# A nanobody against a molybdopterin synthase sulfur carrier subunit

The surface this nanobody covers consists of hydrophobic strand residues, neighbouring loops and a helical arginine, on the molybdopterin synthase sulfur carrier subunit from Pirellulaceae. Nothing here is assayed: structures and effects on binding are all model predictions.

Target sequence: MTSTAPLRILLFAGVRDAAGCDVANVAVDHPVTAAKVIESVAAQIPAAAPLIGVSRLAVDGRYVGPDHVIRHADVELALIPPVSGG

Starting nanobody: EVQLVESGGGLVQPGGSLRLSCAASGFQVGLAVLAWFRQAPGKEREGVSGIIAIEGATYYADSVKGRFTISSDNAKNTVYLQMNSLRPEDTAVYYCARLKLTFSGTLDVDDVKYWGKGTLVTVSS

Computed backbone of the complex, before any changes:
Amino acid sequence: MTSTAPLRILLFAGVRDAAGCDVANVAVDHPVTAAKVIESVAAQIPAAAPLIGVSRLAVDGRYVGPDHVIRHADVELALIPPVSGG
Amino acid sequence: EVQLVESGGGLVQPGGSLRLSCAASGFQVGLAVLAWFRQAPGKEREGVSGIIAIEGATYYADSVKGRFTISSDNAKNTVYLQMNSLRPEDTAVYYCARLKLTFSGTLDVDDVKYWGKGTLVTVSS
């Protein structure tokens, strides 16, 4: 592990409820893709993994696709489950 | 680049109403924590109202509960503060602010990531 801070991923709505917590802290080597971050959170919280797997990652207030690259820990990360109705 | 632009301030009589708008760019309001703060002359900047748009949760300072309503229009990327039953003590510069996602329910200036320029509200007979 290099001296990088772990990523904090905030969990909202049904993901928070299924996980039983509002934050996941995952240790990853940077740079890392959004897909890998989601995978790491799901591995850390098996009870919520099905919902995490269909959730979207938001980075600094914007949804990103699975190939989006996170280059450092100083970003706001959120997992947001699908919601019906807007 | 994140920007927050407030509008809708002005002069209003006690008991009147105003609606403030905060137009956001550089991020999606629906994925953020937004709040209104205000600063009266000679006073510290204080939290007024906040919204966690992801969950639809809203927060209000005790002094404005029942009179002010915060809302968002995610399609317009805009947050509003409807201010009813205005009092002279509501006179202040009102600032739109984006807070850290780790917002704990307390409107603290130390949790603000970005400030708007402010809009003046004067409540006077």
């Amino acid at each position: 592990m290099t001296s990088t801070a772990p990523l904090r991923i905030l969990l909202f709505a049904g993901v928070r409820d299924a996980a039983g917590c509002d934050v996941a802290n995952v240790a990853v080597d940077h740079p890392v893709t959004a897909a890998k971050v989601i995978e790491s959170v799901a591995a850390q919280i098996p009870a919520a993994a099905p919902l995490i797997g269909v959730s979207r990652l938001a980075v600094d207030g914007r949804y990103v696709g699975p190939d989006h690259v996170i280059r450092h820990a100083d970003v706001e990360l959120a997992l947001i489950p699908p919601v019906s109705g807007g | 680049e994140v920007q927050l632009v407030e509008s809708g301030g002005g002069l209003v009589q006690p008991g009147g109403s105003l609606r403030l708008s905060c137009a956001a760019s550089g991020f999606q309001v629906g994925l953020a924590v937004l709040a209104w703060f205000r600063q009266a002359p000679g006073k510290e900047r204080e939290g007024v109202s906040g919204i966690i748009a992801i969950e639809g949760a809203t927060y209000y300072a005790d002094s404005v509960k029942g009179r002010f309503t915060i809302s968002s229009d995610n399609a317009k990327n805009t947050v509003y503060l409807q201010m009813n039953s205005l009092r002279p003590e509501d006179t202040a510069v009102y600032y739109c602010a984006r807070l850290k996602l780790t917002f704990s329910g307390t409107l603290d200036v130390d949790d603000v990531k970005y400030w708007g320029k402010g809009t003046l509200v004067t409540v006077s007979s």

Numbering is sequential along each chain, with no antibody scheme. The binder's CDR1 lies along target Gly61, Arg62 and Tyr63, its CDR2 meets target Phe12, Ile80 and Arg16, and its CDR3 reaches target Leu10 and Glu76. Each trial makes substitutions in the reference, the best binder so far, and is compared with it.

## The Gly61 loop and the Phe12 patch

Trial 1. Can p.Gln28Ile/p.Ile54Val be regarded as beneficial for engaging the target?

Prediction: No, it is detrimental. In CDR1, Ile28 keeps the backbone-to-backbone hydrogen bond with target Gly61. In CDR2, Ile54 rests against target Phe12 and Ile80, but the shorter valine reaches only Phe12. Lost hydrophobic coverage may explain the decline, though neither substitution is tested alone.

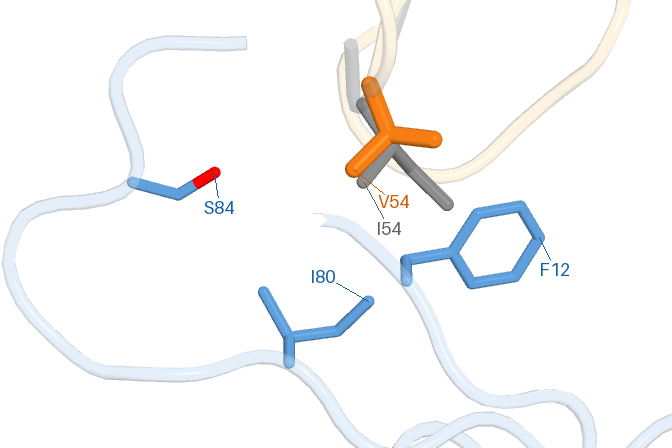
The p.Ile54Val site near target Phe12 and Ile80, with the old side chain gray, the new one orange and target residues blue. Only one of the repeated predictions is pictured each time, with dashes for its possible hydrogen bonds; the text counts only contacts that most of the models share.

Trial 2. What is the effect of p.Phe27Leu/p.Glu55Lys on binding?

Prediction: Negative. Leu27 still covers target Gly61. Lys55, however, gives up glutamate's salt bridge with target Arg16 and only grazes Phe12; a positive charge probably suits this spot poorly. Binder Gln28 gains a hydrogen bond to the target Tyr63 backbone, but binder Gly26 and Lys113 lose their links to target Arg62 and Glu76, respectively.

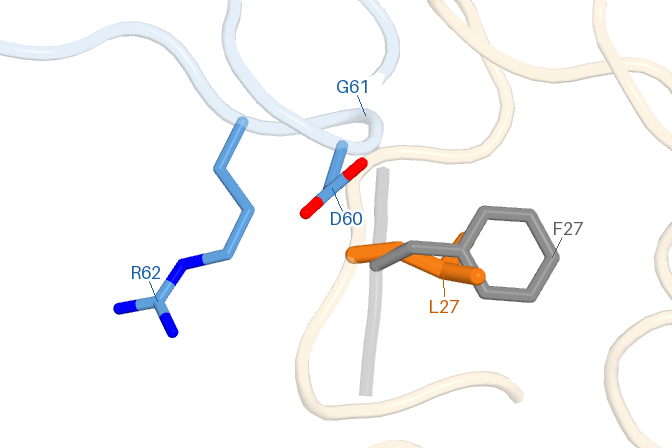
The p.Phe27Leu site beside target Asp60, Gly61 and Arg62.

Trial 3. Is the p.Gln28Pro/p.Lys100Arg variant a stronger binder than the reference?

Prediction: No, much weaker. No reliable bound arrangement emerges. Proline lacks an amide hydrogen and restricts the backbone, which could disrupt the pairing with target Gly61. Lys100 in CDR3 only brushes target Glu76, and the part arginine plays is unknown.

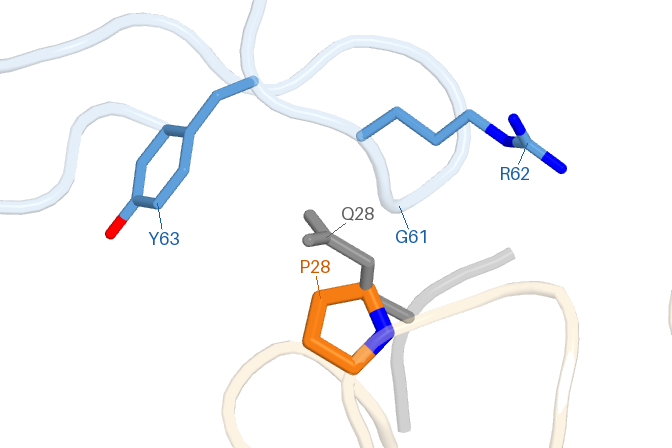
The p.Gln28Pro site beside target Gly61, Arg62 and Tyr63.

Trial 4. Is binding impaired by p.Leu31Met/p.Lys113Ser?

Prediction: Yes, severely. The variant cannot be placed on the target with confidence. In the reference, Leu31 nestles against target Gly61, Arg62 and Tyr63, while Lys113 forms a salt bridge with target Glu76. Methionine is more flexible and serine is uncharged, so either could contribute.

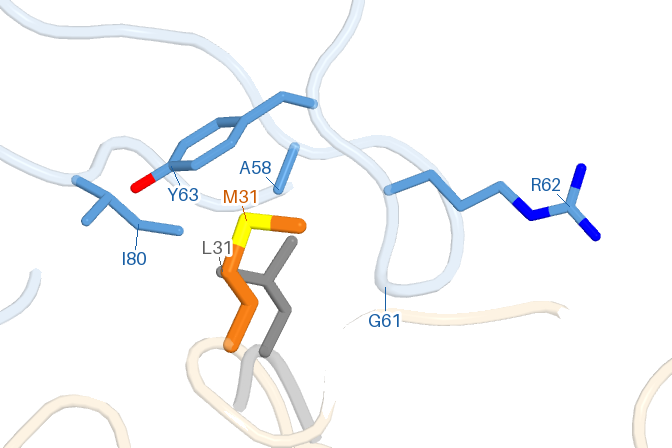
The p.Leu31Met site among target Gly61, Arg62, Tyr63 and Ile80.

Trial 5. Does p.Leu31Ile/p.Glu55Phe benefit engagement of the target?

Prediction: No, it is highly detrimental. Again the bound position is uncertain. Isoleucine branches closer to the backbone than leucine and may fit the target's Gly61 loop less well, while phenylalanine cannot replace the salt bridge with target Arg16.

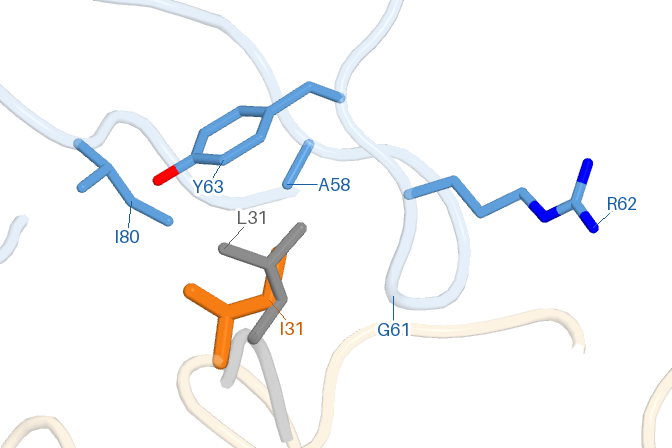
The p.Leu31Ile site among target Gly61, Arg62, Tyr63 and Ile80.

## The Leu10 strand and the Gly61 loop

Trial 6. How does p.Thr102Ser/p.Phe103Asn affect binding?

Prediction: Positively. In CDR3, Thr102 leans on target Leu10, whereas serine only skims Leu10 and Arg8. Neither residue at 103 makes lasting contact. Binder Leu101 now also reaches target Phe12, so the smaller neighbours may let the loop settle better. This variant becomes the reference.

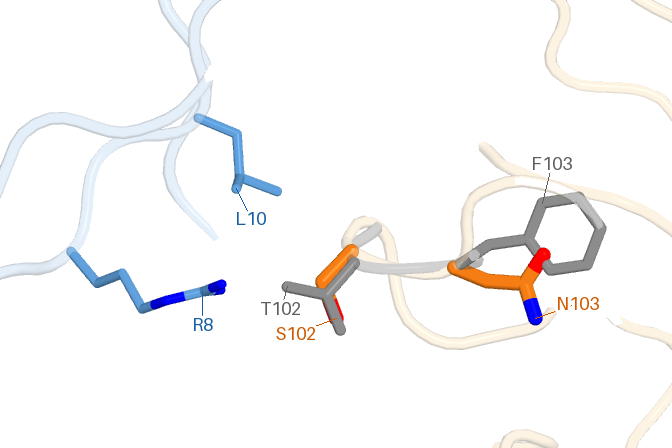
The p.Thr102Ser/p.Phe103Asn sites with target Arg8 and Leu10.

Trial 7. Does p.Phe27Tyr/p.Leu31Ile bind more strongly than the reference?

Prediction: No, far more weakly. Tyr27 still covers target Gly61, and Ile31 keeps leucine's contacts with target Gly61, Arg62, Tyr63 and Ile80. Binder Gln28 even adds a hydrogen bond to the target Tyr63 backbone. These contacts do not explain the loss, although Ile31 also features in trial 5.

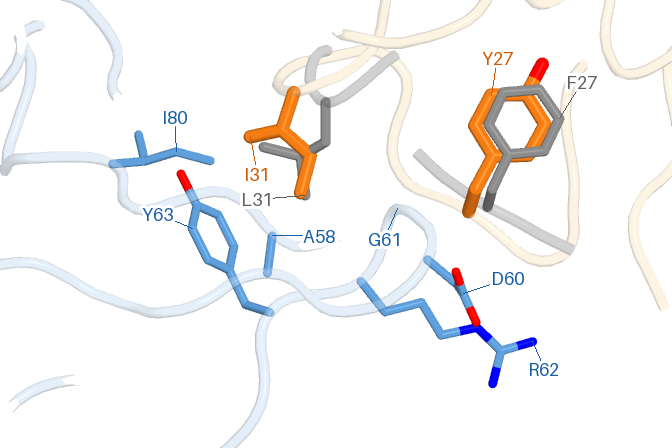
The p.Phe27Tyr/p.Leu31Ile sites along target Gly61, Arg62 and Tyr63.

Trial 8. Does p.Gln28Lys/p.Leu101Met impair binding?

Prediction: Yes, greatly. Lys28 retains the backbone pairing with target Gly61. Leu101 touches target Leu10, Phe12 and Glu76 and hydrogen-bonds to Glu76 through its backbone. Methionine keeps most of this but trades Leu10 for Ala78. Leucine's branched shape may fit better, though the added charge at 28 could also matter.

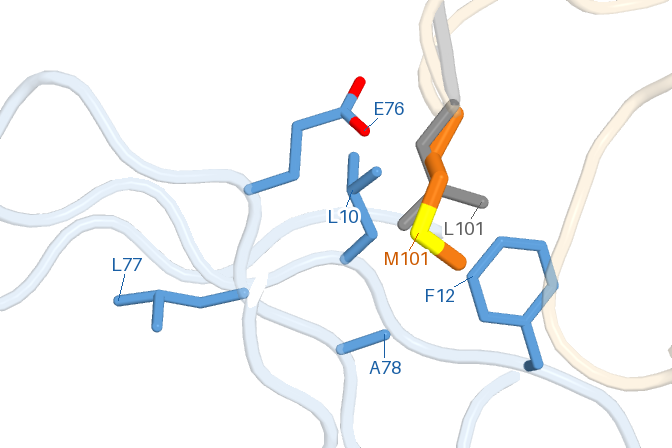
The p.Leu101Met site among target Leu10, Phe12, Glu76 and Ala78.

Trial 9. Can p.Phe27Asn/p.Leu101Arg be considered beneficial?

Prediction: No, it is very harmful. Asn27 only grazes target Asp60 and Gly61, where the ring lay against Gly61. Arg101 abandons leucine's contacts for a salt bridge with target Asp22, and the binder shifts. Its Ser102 gains a backbone hydrogen bond to target Arg16, but its Lys113 loses target Glu76. The new polar links apparently cannot compensate.

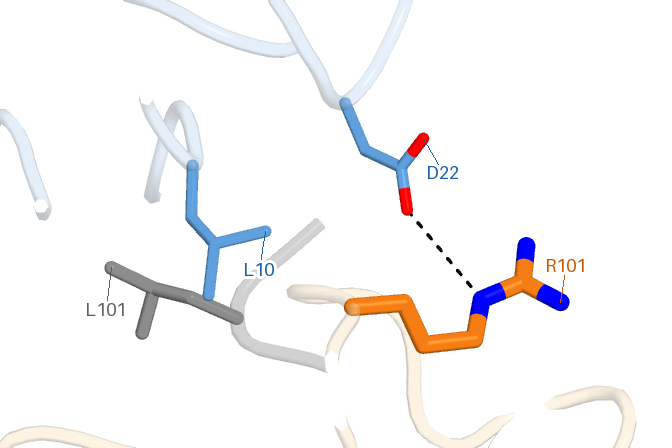
The p.Leu101Arg site with target Leu10 and Asp22, the old binder overlaid on the new pose.

Trial 10. What effect does p.Gln28Val/p.Leu101Val have on binding?

Prediction: A strongly negative one. No dependable complex is found. Valine may be too short at 101 to span target Leu10 and Phe12, and its branching at 28 could disturb the pairing with target Gly61.

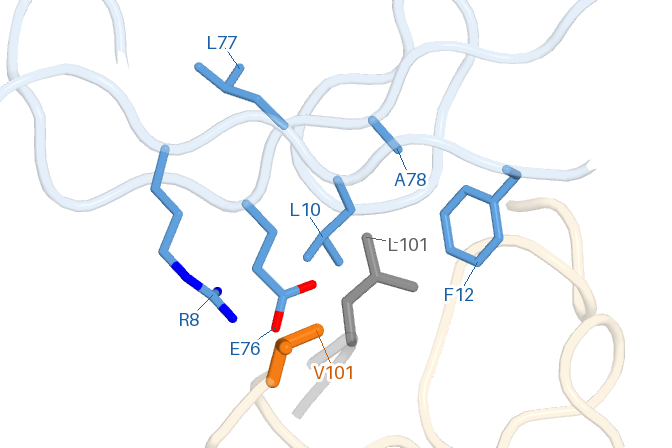
The p.Leu101Val site among target Leu10, Phe12 and Glu76.

## Around Arg16, Phe12 and Gly61

Trial 11. Is p.Gln28Glu/p.Ala57Lys a stronger binder than the reference?

Prediction: Yes, stronger. Glu28 preserves the backbone bond with target Gly61, and neither alanine nor lysine at CDR2 position 57 holds a stable contact. Binder Asn103 now lies against target Phe12. A negative charge near target Arg62 might help, but no salt bridge appears, and neither substitution can take sole credit. Both enter the reference.

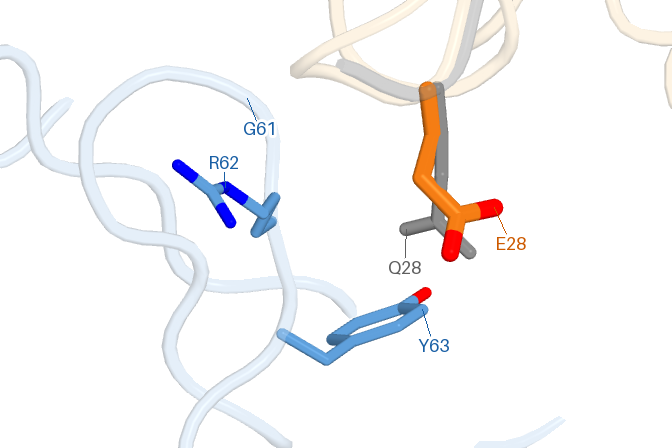
The p.Gln28Glu site beside target Gly61, Arg62 and Tyr63.

Trial 12. Is binding impaired by p.Ile52Leu/p.Asp108Ser?

Prediction: No, it is preserved at about the same level. In CDR2, Leu52 brushes target Phe12, which isoleucine does not consistently reach. CDR3 position 108 stays out of steady contact either way. So little changes at the interface that a tie is plausible, and the reference stands.

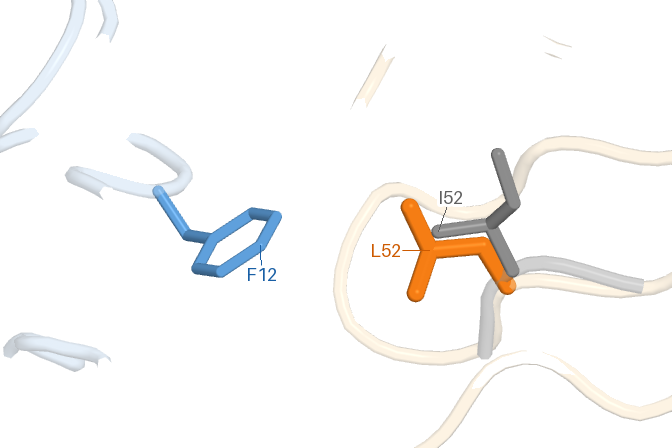
The p.Ile52Leu site near target Phe12.

Trial 13. Is p.Phe27Gly/p.Ser102His beneficial for engaging the target?

Prediction: No, it is markedly detrimental. Without the ring, position 27 scarcely meets target Gly61, and binder Gly26 loses its backbone bond to target Arg62, perhaps because CDR1 loosens. His102, like serine, only skims target Leu10 and Phe12. Binder Lys57 also comes near the like-charged target Arg16.

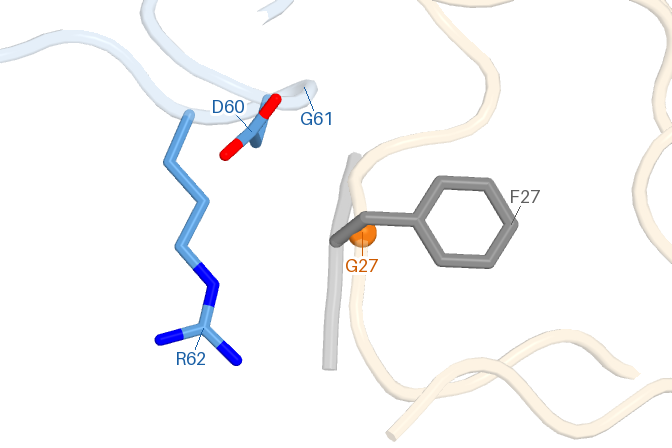
The p.Phe27Gly site beside target Asp60, Gly61 and Arg62.

Trial 14. What does p.Glu28Gln/p.Leu101Tyr do to binding?

Prediction: The effect is sharply negative. Gln28 keeps the backbone pairing with target Gly61 but undoes a substitution from trial 11. Tyr101 retains leucine's contacts and adds target Leu77 and Ala78, while binder Lys57 again approaches target Arg16. Broader contact need not mean a better fit; the ring may be too bulky.

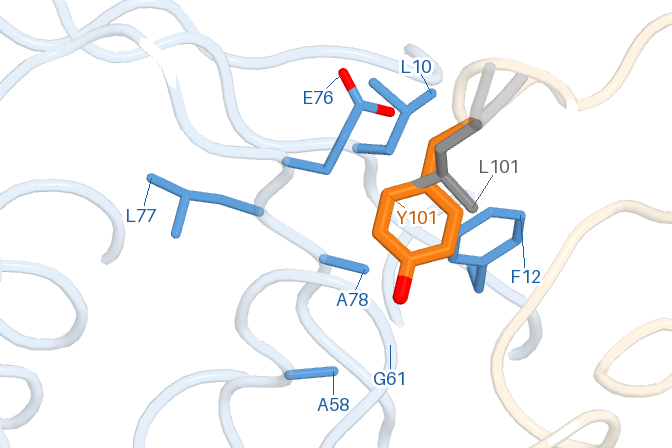
The p.Leu101Tyr site among target Leu10, Phe12, Glu76, Leu77 and Ala78.

Trial 15. Does p.Glu55Asp/p.Leu101Met bind more strongly than the reference?

Prediction: No, much more weakly. The shorter Asp55 keeps the salt bridge with target Arg16 but loses glutamate's contact with Phe12 and its hydrogen bond to the Ala13 backbone. Met101 keeps all of leucine's partners this time, and binder Arg98 gains a bond to the target Asp60 backbone. Charge alone may not suffice at 55, though methionine also remains suspect.

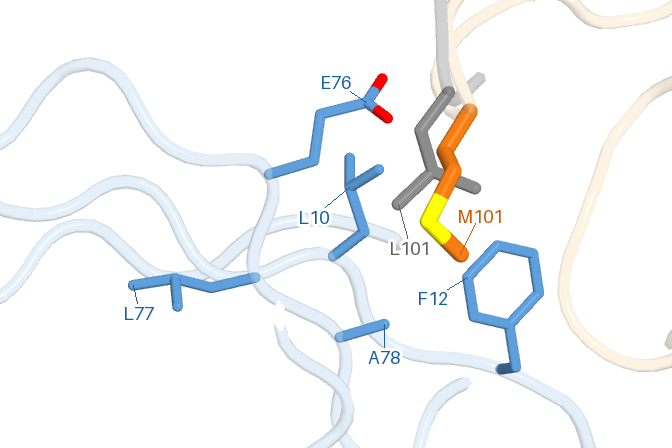
The p.Leu101Met site among target Leu10, Phe12 and Glu76.

Trial 16. Does p.Ile52Leu/p.Gly105Pro impair binding?

Prediction: Not at all; it is enhanced. Leu52 now packs against target Phe12, unlike isoleucine. Neither residue at 105 makes steady contact, but proline may stiffen CDR3 in a useful shape. Since Leu52 also appears in the neutral trial 12, its companion substitution seems to matter. This variant becomes the reference.

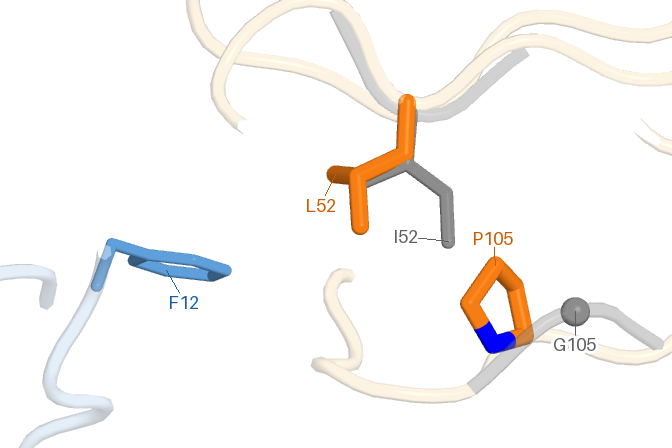
The p.Ile52Leu/p.Gly105Pro sites with target Phe12.

## What this target wants

The best design comes from trial 16 and carries p.Gln28Glu/p.Ile52Leu/p.Ala57Lys/p.Thr102Ser/p.Phe103Asn/p.Gly105Pro. It is predicted to bind far better than the start, with a confidently modelled interface.

Final nanobody: EVQLVESGGGLVQPGGSLRLSCAASGFEVGLAVLAWFRQAPGKEREGVSGILAIEGKTYYADSVKGRFTISSDNAKNTVYLQMNSLRPEDTAVYYCARLKLSNSPTLDVDDVKYWGKGTLVTVSS

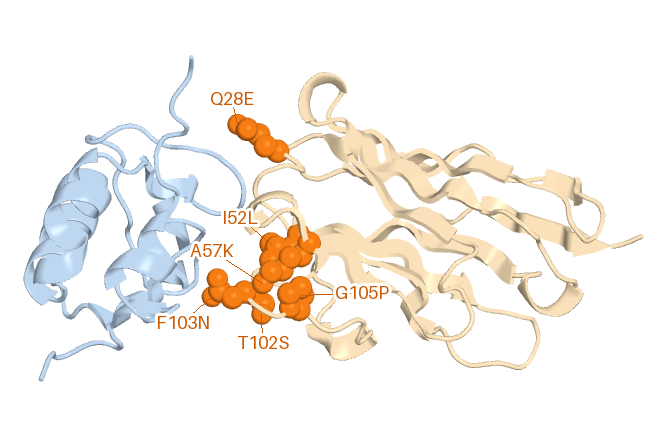
The final complex, with the target pale blue, the binder pale orange and side chains that differ from the start as orange spheres.

Because substitutions come in pairs, individual preferences are inferences. Along the target's Gly61 loop, the predictions favor backbone hydrogen bonds from binder Gly26 and Glu28, flanked by the hydrophobic Phe27 and Leu31. Around target Phe12, they favor aliphatic Leu52, Ile54 and Leu101, the last also reaching target Leu10 and Glu76. Small polar Ser102 and Asn103 accompany this packing, with Pro105 nearby; Asn103 ends up touching target Phe12 and Asp22 and bonding to the Leu11 backbone.

They also favor complementary charges: binder Glu55 for target Arg16, and binder Arg98 and Lys113 for target Glu76. Binder Lys57 is tolerated despite lying near target Arg16.

The predictions argue against proline at 28, shortening Ile54, and changing the length or charge of Glu55. They likewise discourage replacing Phe27, Leu31 or Leu101, even with similar side chains.